Mutations in a nanobody designed against a bacterial OB-fold domain-containing protein

Target sequence: MPAEDSAEKPLIQLREILSQTAEKGDATISGVVIKRISPGNYLIHDGTGTLEVDIPHHKLPPGGLLPHTPIRLQGVIQHDGNESLEIDVDTIHWSF

Starting nanobody, numbered sequentially rather than by an antibody scheme: QVQLQESGGGLVQAGGSLTLSCAVSGLISSINGVGWFRQAPGKEREFVAAIGWRDGSTYYTDSVKGRFTISRDNAKNTVFLQMNSLKPEDTAVYYCAADLHVGPRSVDNEVYYIYWGQGTQVTVSS

This is the structural model for those sequences.
Amino acid sequence: MPAEDSAEKPLIQLREILSQTAEKGDATISGVVIKRISPGNYLIHDGTGTLEVDIPHHKLPPGGLLPHTPIRLQGVIQHDGNESLEIDVDTIHWSF
Amino acid sequence: QVQLQESGGGLVQAGGSLTLSCAVSGLISSINGVGWFRQAPGKEREFVAAIGWRDGSTYYTDSVKGRFTISRDNAKNTVFLQMNSLKPEDTAVYYCAADLHVGPRSVDNEVYYIYWGQGTQVTVSS
Repeated sequence: MPAEDSAEKPLIQLREILSQTAEKGDATISGVVIKRISPGNYLIHDGTGTLEVDIPHHKLPPGGLLPHTPIRLQGVIQHDGNESLEIDVDTIHWSF
Repeated sequence: QVQLQESGGGLVQAGGSLTLSCAVSGLISSINGVGWFRQAPGKEREFVAAIGWRDGSTYYTDSVKGRFTISRDNAKNTVFLQMNSLKPEDTAVYYCAADLHVGPRSVDNEVYYIYWGQGTQVTVSS
């Protein structure tokens, strides 16, 4: 039983967003941290693509997230106002 | 998931021309674009040019505008970099790389390119 995940949000791969086959709505991305790009902004990959996420300071451990840290993102897949899909992250889990 | 293989590098005299090829295979339906980067001895790797996979839009660093042309052969999933009026400053290892980034990004920032070729050497002699 995957007690660490929100059972309410389907697990998807970033390639599904890239290929335009992802359904808009709730989603989970399971991946790892590549690097911090700027304060509060992290580059993540799941082996099929990459994603930038903004993580509010109060959610981060001291010193931020390290490269290769397993990370699970939960949020909503939506359009960014034009045609590109994005995920609006609302829940972040790290340290599996 | 995506493999890239460069070819076409070599030794050329200043003022000459060379065409680099990048064969792209694997999960190509997820690619946003392909970029060329280069690294000269003792320098950081830098952006050269990029082409959008679906819309064909092109981007160039200032130092190569008017001399280099990036293009794609849709039938063969091959990206080309035509390099004209070559200068000794163009000497570098040239890498092609695939952009599989979800969301906004700068096409000239290598951080957004997750799959890379092994590189091909271009040497421009005086």

All structures and binding outcomes described here come from computation, and none has been measured.

Step 1. Mutating serine 29 to methionine in CDR1 and tyrosine 112 to isoleucine in CDR3 gives a variant that underperforms the starting design in silico. Position 29 only grazes target Leu18 and Ser19 with either side chain. Tyr112 lies against target Leu43 and Glu52 and hydrogen-bonds to the glutamate, whereas isoleucine, shorter and without a hydroxyl, merely brushes target Thr50. This loss is the likelier cause, though the mutations are not separated. The starting sequence remains the working design.

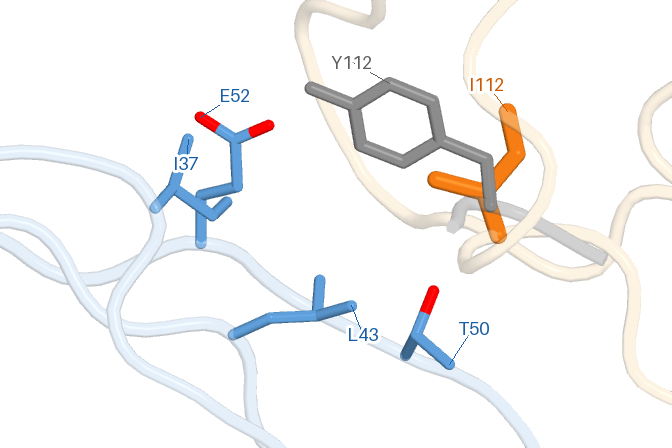
Tyrosine 112 to isoleucine near target Leu43, Thr50 and Glu52, with the old side chain gray, the new one orange and target residues blue. Here and below, any dashes link polar atoms that lie close in one sampled model; some don't hold up in repeat predictions, and the text doesn't count them.

Step 2. Isoleucine 114 to tyrosine, in CDR3, is computed to be strongly unfavorable. Ile114 rests on the target's strand residues His45 and Thr50, and with tyrosine the nanobody can no longer be placed reliably. The larger ring may be hard to accommodate in this version of the design, but the contacts do not establish why. Ile114 stays.

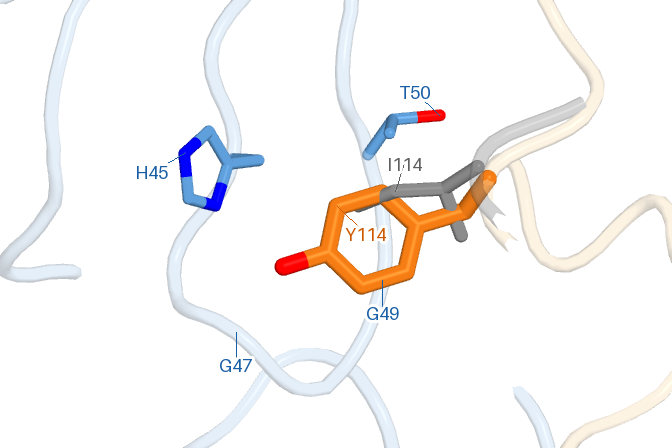
Isoleucine 114 to tyrosine, overlaid on the working design's pose, with target His45, Gly47, Gly49 and Thr50.

Step 3. With serine 30 to alanine in CDR1 and tyrosine 112 to glutamate, the nanobody is expected to be a much weaker binder. Ser30 ordinarily sits against Arg15 and Leu18 of the target helix, and alanine removes its hydroxyl. Glutamate at 112 would replace a hydrogen-bond partner of target Glu52 with a like charge, which could repel it. No dependable complex emerges to distinguish these effects, and both mutations are dropped.

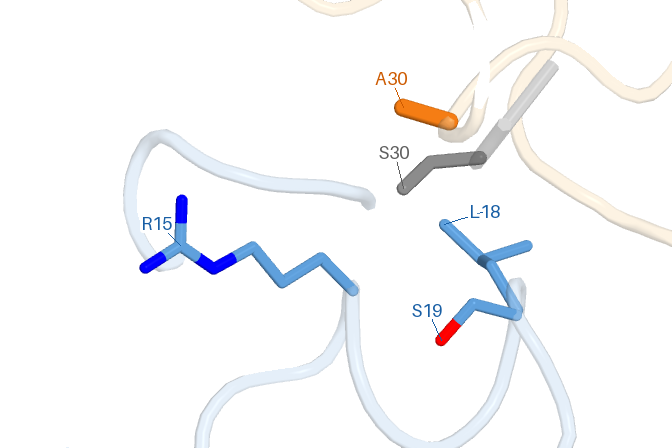
Serine 30 to alanine, superposed on the working design's pose beside target Arg15, Leu18 and Ser19.

Step 4. For serine 30 to glutamate alone, the predicted effect is strongly negative. An acid might seem a natural partner for target Arg15, but Ser30 also touches the nonpolar target Leu18, where a longer, charged side chain may fit poorly. The variant's binding mode is unresolved, and serine is retained.

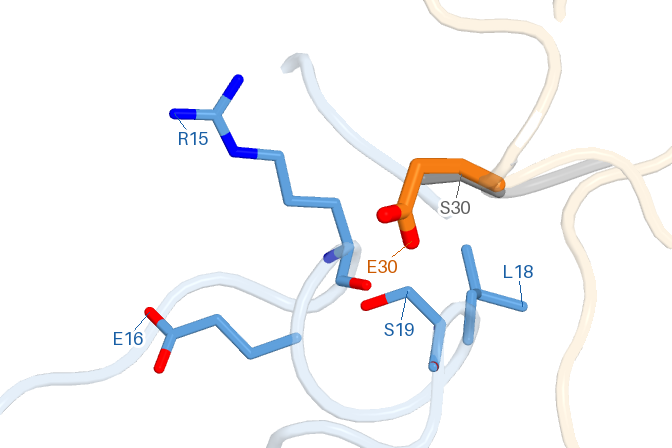
Serine 30 to glutamate, shown in the working design's pose with target Arg15, Glu16, Leu18 and Ser19.

Step 5. Leucine 27 to arginine, in CDR1, is predicted to be very harmful. Leu27 leans on target Arg15, whose side chain offers a hydrocarbon stem as well as a charged tip. A second arginine would bring positive charges together, a plausible reason why no convincing arrangement is found. The working design is unchanged.

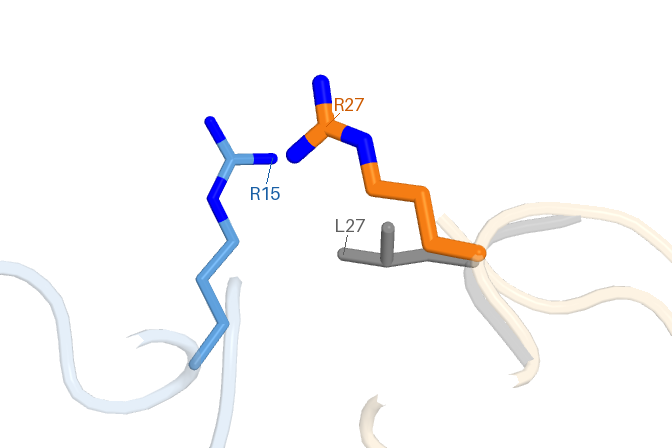
Leucine 27 to arginine next to target Arg15, overlaid on the working design's pose.

Step 6. The CDR3 mutation leucine 100 to arginine underperforms by a wide margin in silico. Leu100 contacts target Leu18 through its side chain and forms a main-chain hydrogen bond with target Thr50. Arginine could in principle keep that bond, but would put a long, charged group by the leucine and near target Arg15, which may be what leaves the complex ill-defined. It is not adopted.

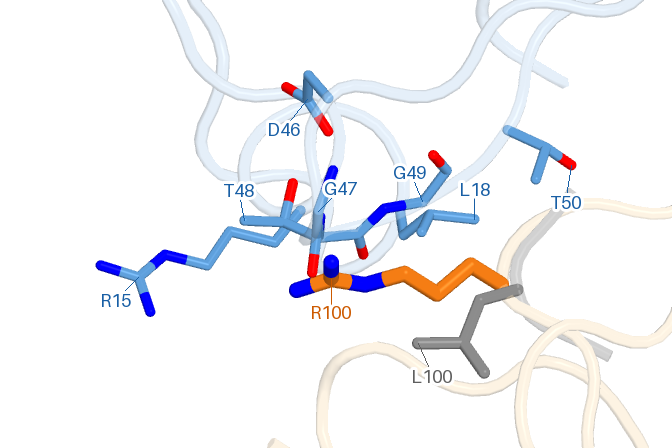
Leucine 100 to arginine, superposed on the working design's pose, with target Arg15, Leu18 and Asp46 through Thr50.

Step 7. Asparagine 32 to tryptophan in CDR1, combined with arginine 54 to tyrosine in CDR2, is computed to be highly unfavorable. Asn32 makes only glancing contact with target Leu18, and Arg54 hydrogen-bonds to that residue's backbone. Two aromatic rings might crowd the helix, but the variant's placement is too uncertain to implicate either. Neither is kept.

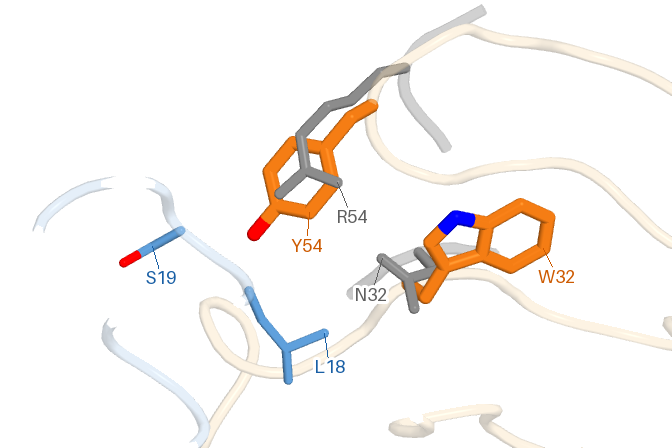
Asparagine 32 to tryptophan and arginine 54 to tyrosine, with target Leu18 and Ser19.

Step 8. The variant with leucine 27 to valine and leucine 100 to threonine outperforms the working design in silico. Val27 preserves the nonpolar contact with target Arg15. Thr100 gives up the side-chain contact with target Leu18 but keeps the main-chain bond to target Thr50. Both positions thus accept a smaller, uncharged residue, although the contacts neither explain the gain nor assign it to one mutation. Both enter the working design.

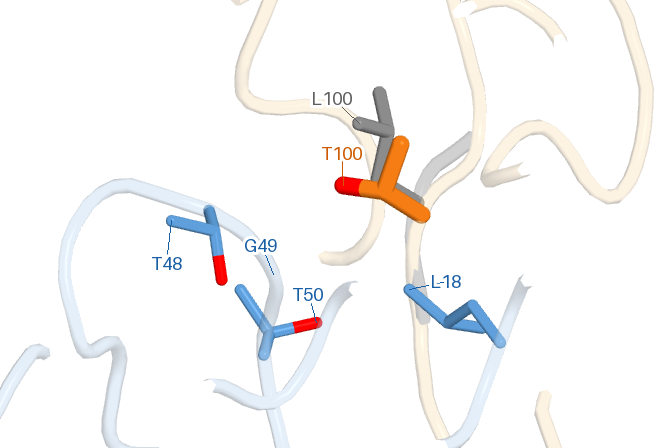
Leucine 100 to threonine, with target Leu18, Thr48, Gly49 and Thr50.

Step 9. Isoleucine 114 to tyrosine, now made alongside Val27 and Thr100, is predicted to be helpful. In this background Ile114 touches target Gly49 and Thr50, having lost its contact with target His45. Tyrosine spans target Ile34, His45 and Thr50 and hydrogen-bonds to the histidine, so a broad ring with a polar tip appears to suit this surface. The same mutation fared very poorly in step 2, which suggests that the intervening changes alter how CDR3 sits. Tyr114 is carried forward.

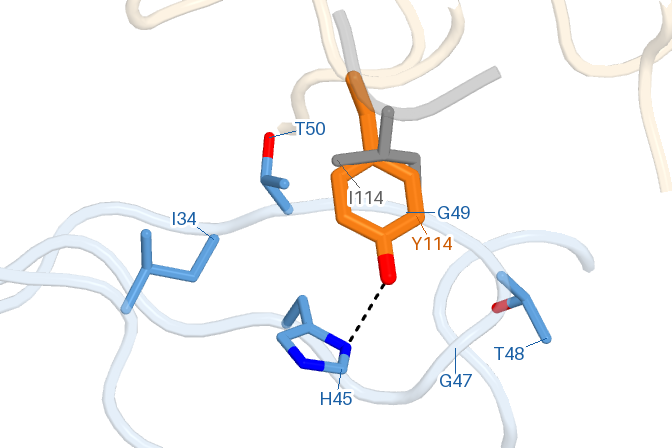
Isoleucine 114 to tyrosine, with target Ile34, His45 and Gly47 through Thr50.

Step 10. Pairing histidine 101 to alanine, in CDR3, with tyrosine 114 to isoleucine has a large negative predicted effect. His101 lies along the target strand at Thr50, Leu51 and Glu52 and hydrogen-bonds to Thr50, a role that a methyl group is unlikely to fill. The other mutation undoes step 9. Both may contribute to the loss of a well-defined complex, and both are discarded.

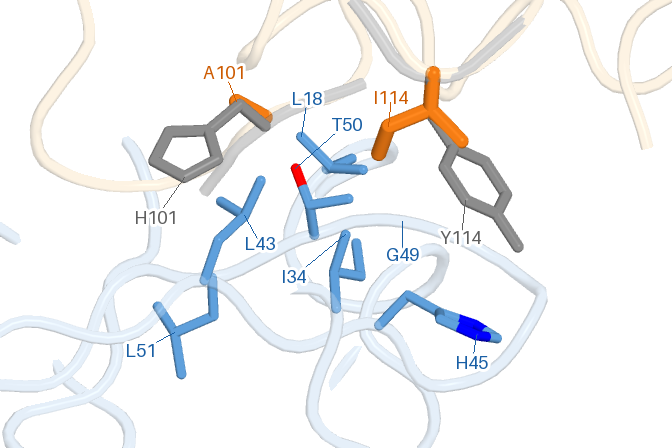
Histidine 101 to alanine and tyrosine 114 to isoleucine, overlaid on the working design's pose near target Leu18, Ile34, His45, Thr50 and Leu51.

Step 11. Serine 30 to glutamine together with valine 102 to isoleucine, in CDR3, is expected to give a far weaker binder. Val102 nestles among target Leu14, Ile17, Leu18 and Leu51, between helix and strand, and its backbone bonds to target Thr50. Isoleucine may overfill this hydrophobic pocket, or glutamine may be too long for the site of Ser30 on the helix. With no trustworthy structure the cause remains open, and the working design stands.

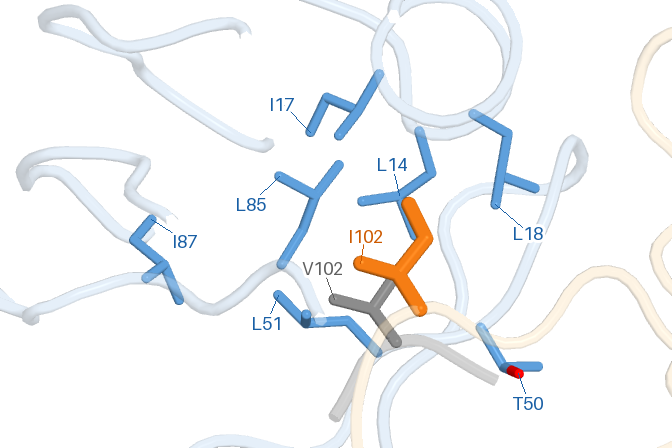
Valine 102 to isoleucine among target Leu14, Ile17, Leu18, Leu51, Leu85 and Ile87.

Step 12. Threonine 100 to leucine with valine 111 to alanine, both in CDR3, underperforms severely in silico. Leucine has already proved compatible with the main-chain bond from position 100 to target Thr50. Val111, which met target Leu43 at the start, now rests on target Lys35, and alanine would offer less nonpolar surface there. That loss may matter, but the variant cannot be positioned with confidence and the mutations are not tested singly. The pair is set aside.

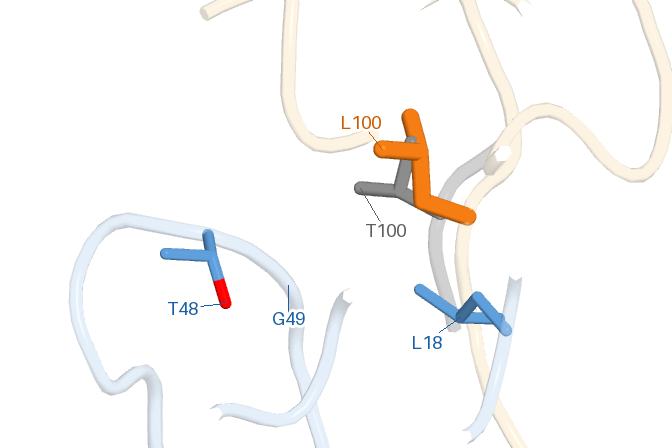
Threonine 100 to leucine, shown in the working design's pose with target Leu18, Thr48 and Gly49.

Step 13. Histidine 101 to serine plus tyrosine 112 to arginine is computed to be unfavorable. Ser101 only skims target Leu18 and Thr50, losing the histidine's hydrogen bond and its coverage of the strand. Arg112 makes no persistent contact, despite a charge that complements the tyrosine's former partner, target Glu52. The nanobody's Arg105 forms a salt bridge with that glutamate instead, while its Tyr114 and Tyr115 lose their hydrogen bonds to target His45 and the Gly47 backbone, respectively. The new ion pair apparently cannot offset these losses, and the variant is not retained.

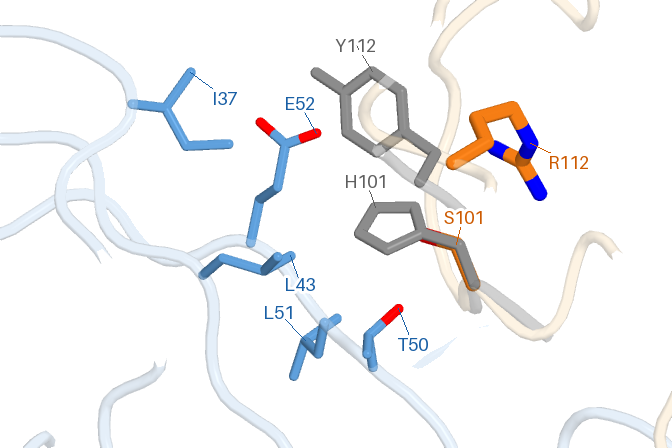
Histidine 101 to serine and tyrosine 112 to arginine, with target Leu43, Thr50, Leu51 and Glu52.

Step 14. Valine 102 to asparagine is predicted to be very harmful. The two residues are similar in size, but asparagine would bury a polar amide among target Leu14, Ile17, Leu18 and Leu51, whose side chains cannot hydrogen-bond to it. No reliable binding mode remains. Because this mutation is made alone, it supports the inference that the pocket needs a nonpolar occupant, and Val102 stays.

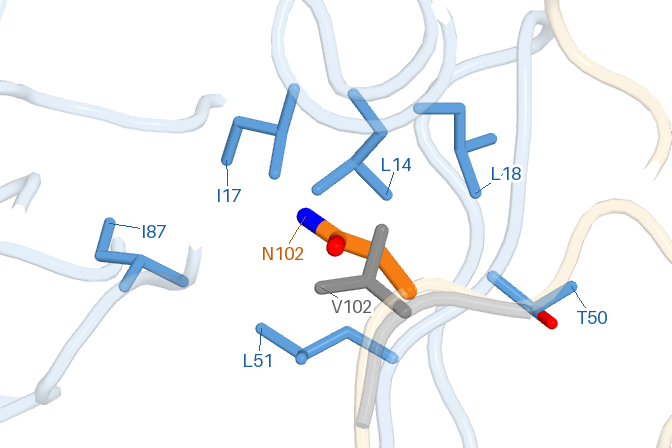
Valine 102 to asparagine, superposed on the working design's pose amid target Leu14, Ile17, Leu18 and Leu51.

Step 15. For threonine 100 to lysine with tyrosine 114 to threonine, the predicted effect is sharply negative. Thr100 engages target Thr50 through its backbone, and lysine, like arginine in step 6, would add a long, positive side chain there. Threonine at 114 is probably too short to reproduce the tyrosine's reach to target Ile34 and His45. Either could account for the uncertain placement of this variant, and neither is adopted.

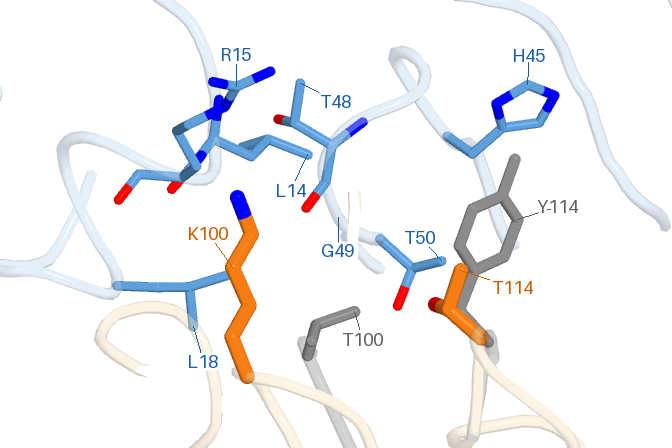
Threonine 100 to lysine and tyrosine 114 to threonine, overlaid on the working design's pose near target Arg15, Leu18, His45 and Thr50.

Step 16. With threonine 100 to leucine and tyrosine 115 to isoleucine, in CDR3, the nanobody is expected to be a stronger binder. Leu100 maintains the main-chain bond to target Thr50. Ile115 gives up the tyrosine's hydrogen bond to the backbone of target Gly47 and makes no lasting contact. Meanwhile the nanobody's Tyr114 settles against the target loop at Thr48 and Gly49, and its Tyr112 no longer packs against target Glu52 but keeps the hydrogen bond. The closer fit of Tyr114 may underlie the gain, which cannot be credited to either mutation alone. The return of leucine also makes Ala111 the likelier liability in step 12. Both mutations join the working design.

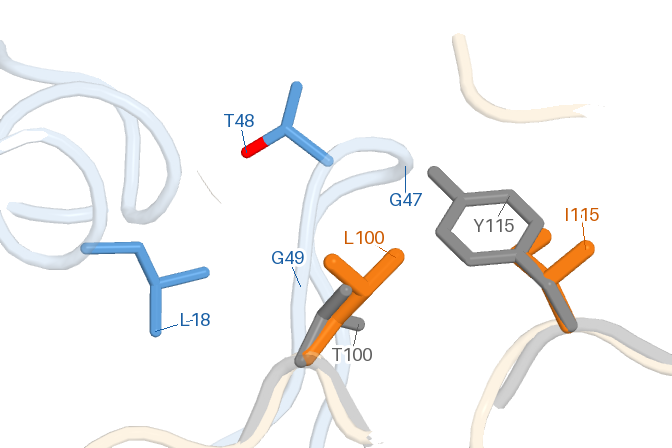
Threonine 100 to leucine and tyrosine 115 to isoleucine, with target Leu18, Gly47, Thr48 and Gly49.

Step 17. Arginine 54 to proline is predicted to be harmless, with no clear benefit. The arginine's hydrogen bond to the backbone of target Leu18 disappears, and proline forms no consistent contact in its place. That bond therefore seems dispensable, so its loss alone is unlikely to explain step 7. The working design keeps Arg54.

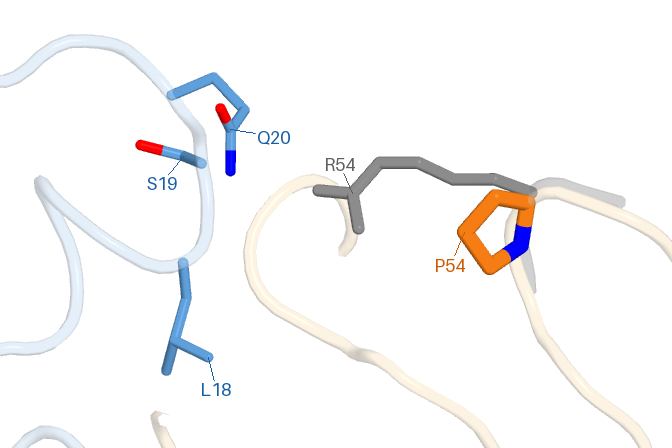
Arginine 54 to proline, with target Leu18, Ser19 and Gln20.

The best design is the one reached in step 16, which far outperforms the starting nanobody in silico and has a confidently modelled interface. Its net mutations are leucine 27 to valine, isoleucine 114 to tyrosine and tyrosine 115 to isoleucine.

Final sequence: QVQLQESGGGLVQAGGSLTLSCAVSGVISSINGVGWFRQAPGKEREFVAAIGWRDGSTYYTDSVKGRFTISRDNAKNTVFLQMNSLKPEDTAVYYCAADLHVGPRSVDNEVYYYIWGQGTQVTVSS

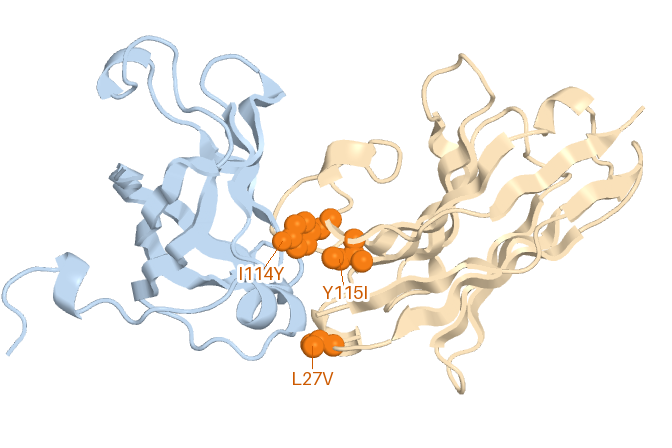
The whole final complex, with the target pale blue, the nanobody pale orange and side chains that differ from the start as orange spheres.

For this target, the predictions favor a CDR3 that runs along the Thr50 strand, held by main-chain hydrogen bonds from nanobody positions 100 and 102. They favor leucine or threonine at 100, histidine at 101 to cover target Thr50 through Glu52, and nonpolar valine at 102 in the pocket between helix and strand. Further along the loop, they favor keeping Val111, a tyrosine at 112 to hydrogen-bond with target Glu52, and a tyrosine at 114 to engage target His45 and the adjacent loop, though the benefit of Tyr114 depends on the surrounding sequence. In CDR1, they favor a compact hydrophobic residue at 27 against target Arg15 and serine at 30 against the helix. The hydrogen bonds from nanobody positions 54 and 115 appear optional.

The clearest things to avoid, on these predictions, are positive charge at nanobody positions 27 and 100, glutamate at 30 and a polar amide at 102. Replacing His101, Val111 or Tyr112, enlarging Val102 and placing aromatic rings at 32 and 54 are also disfavored, although that evidence comes only from paired mutations.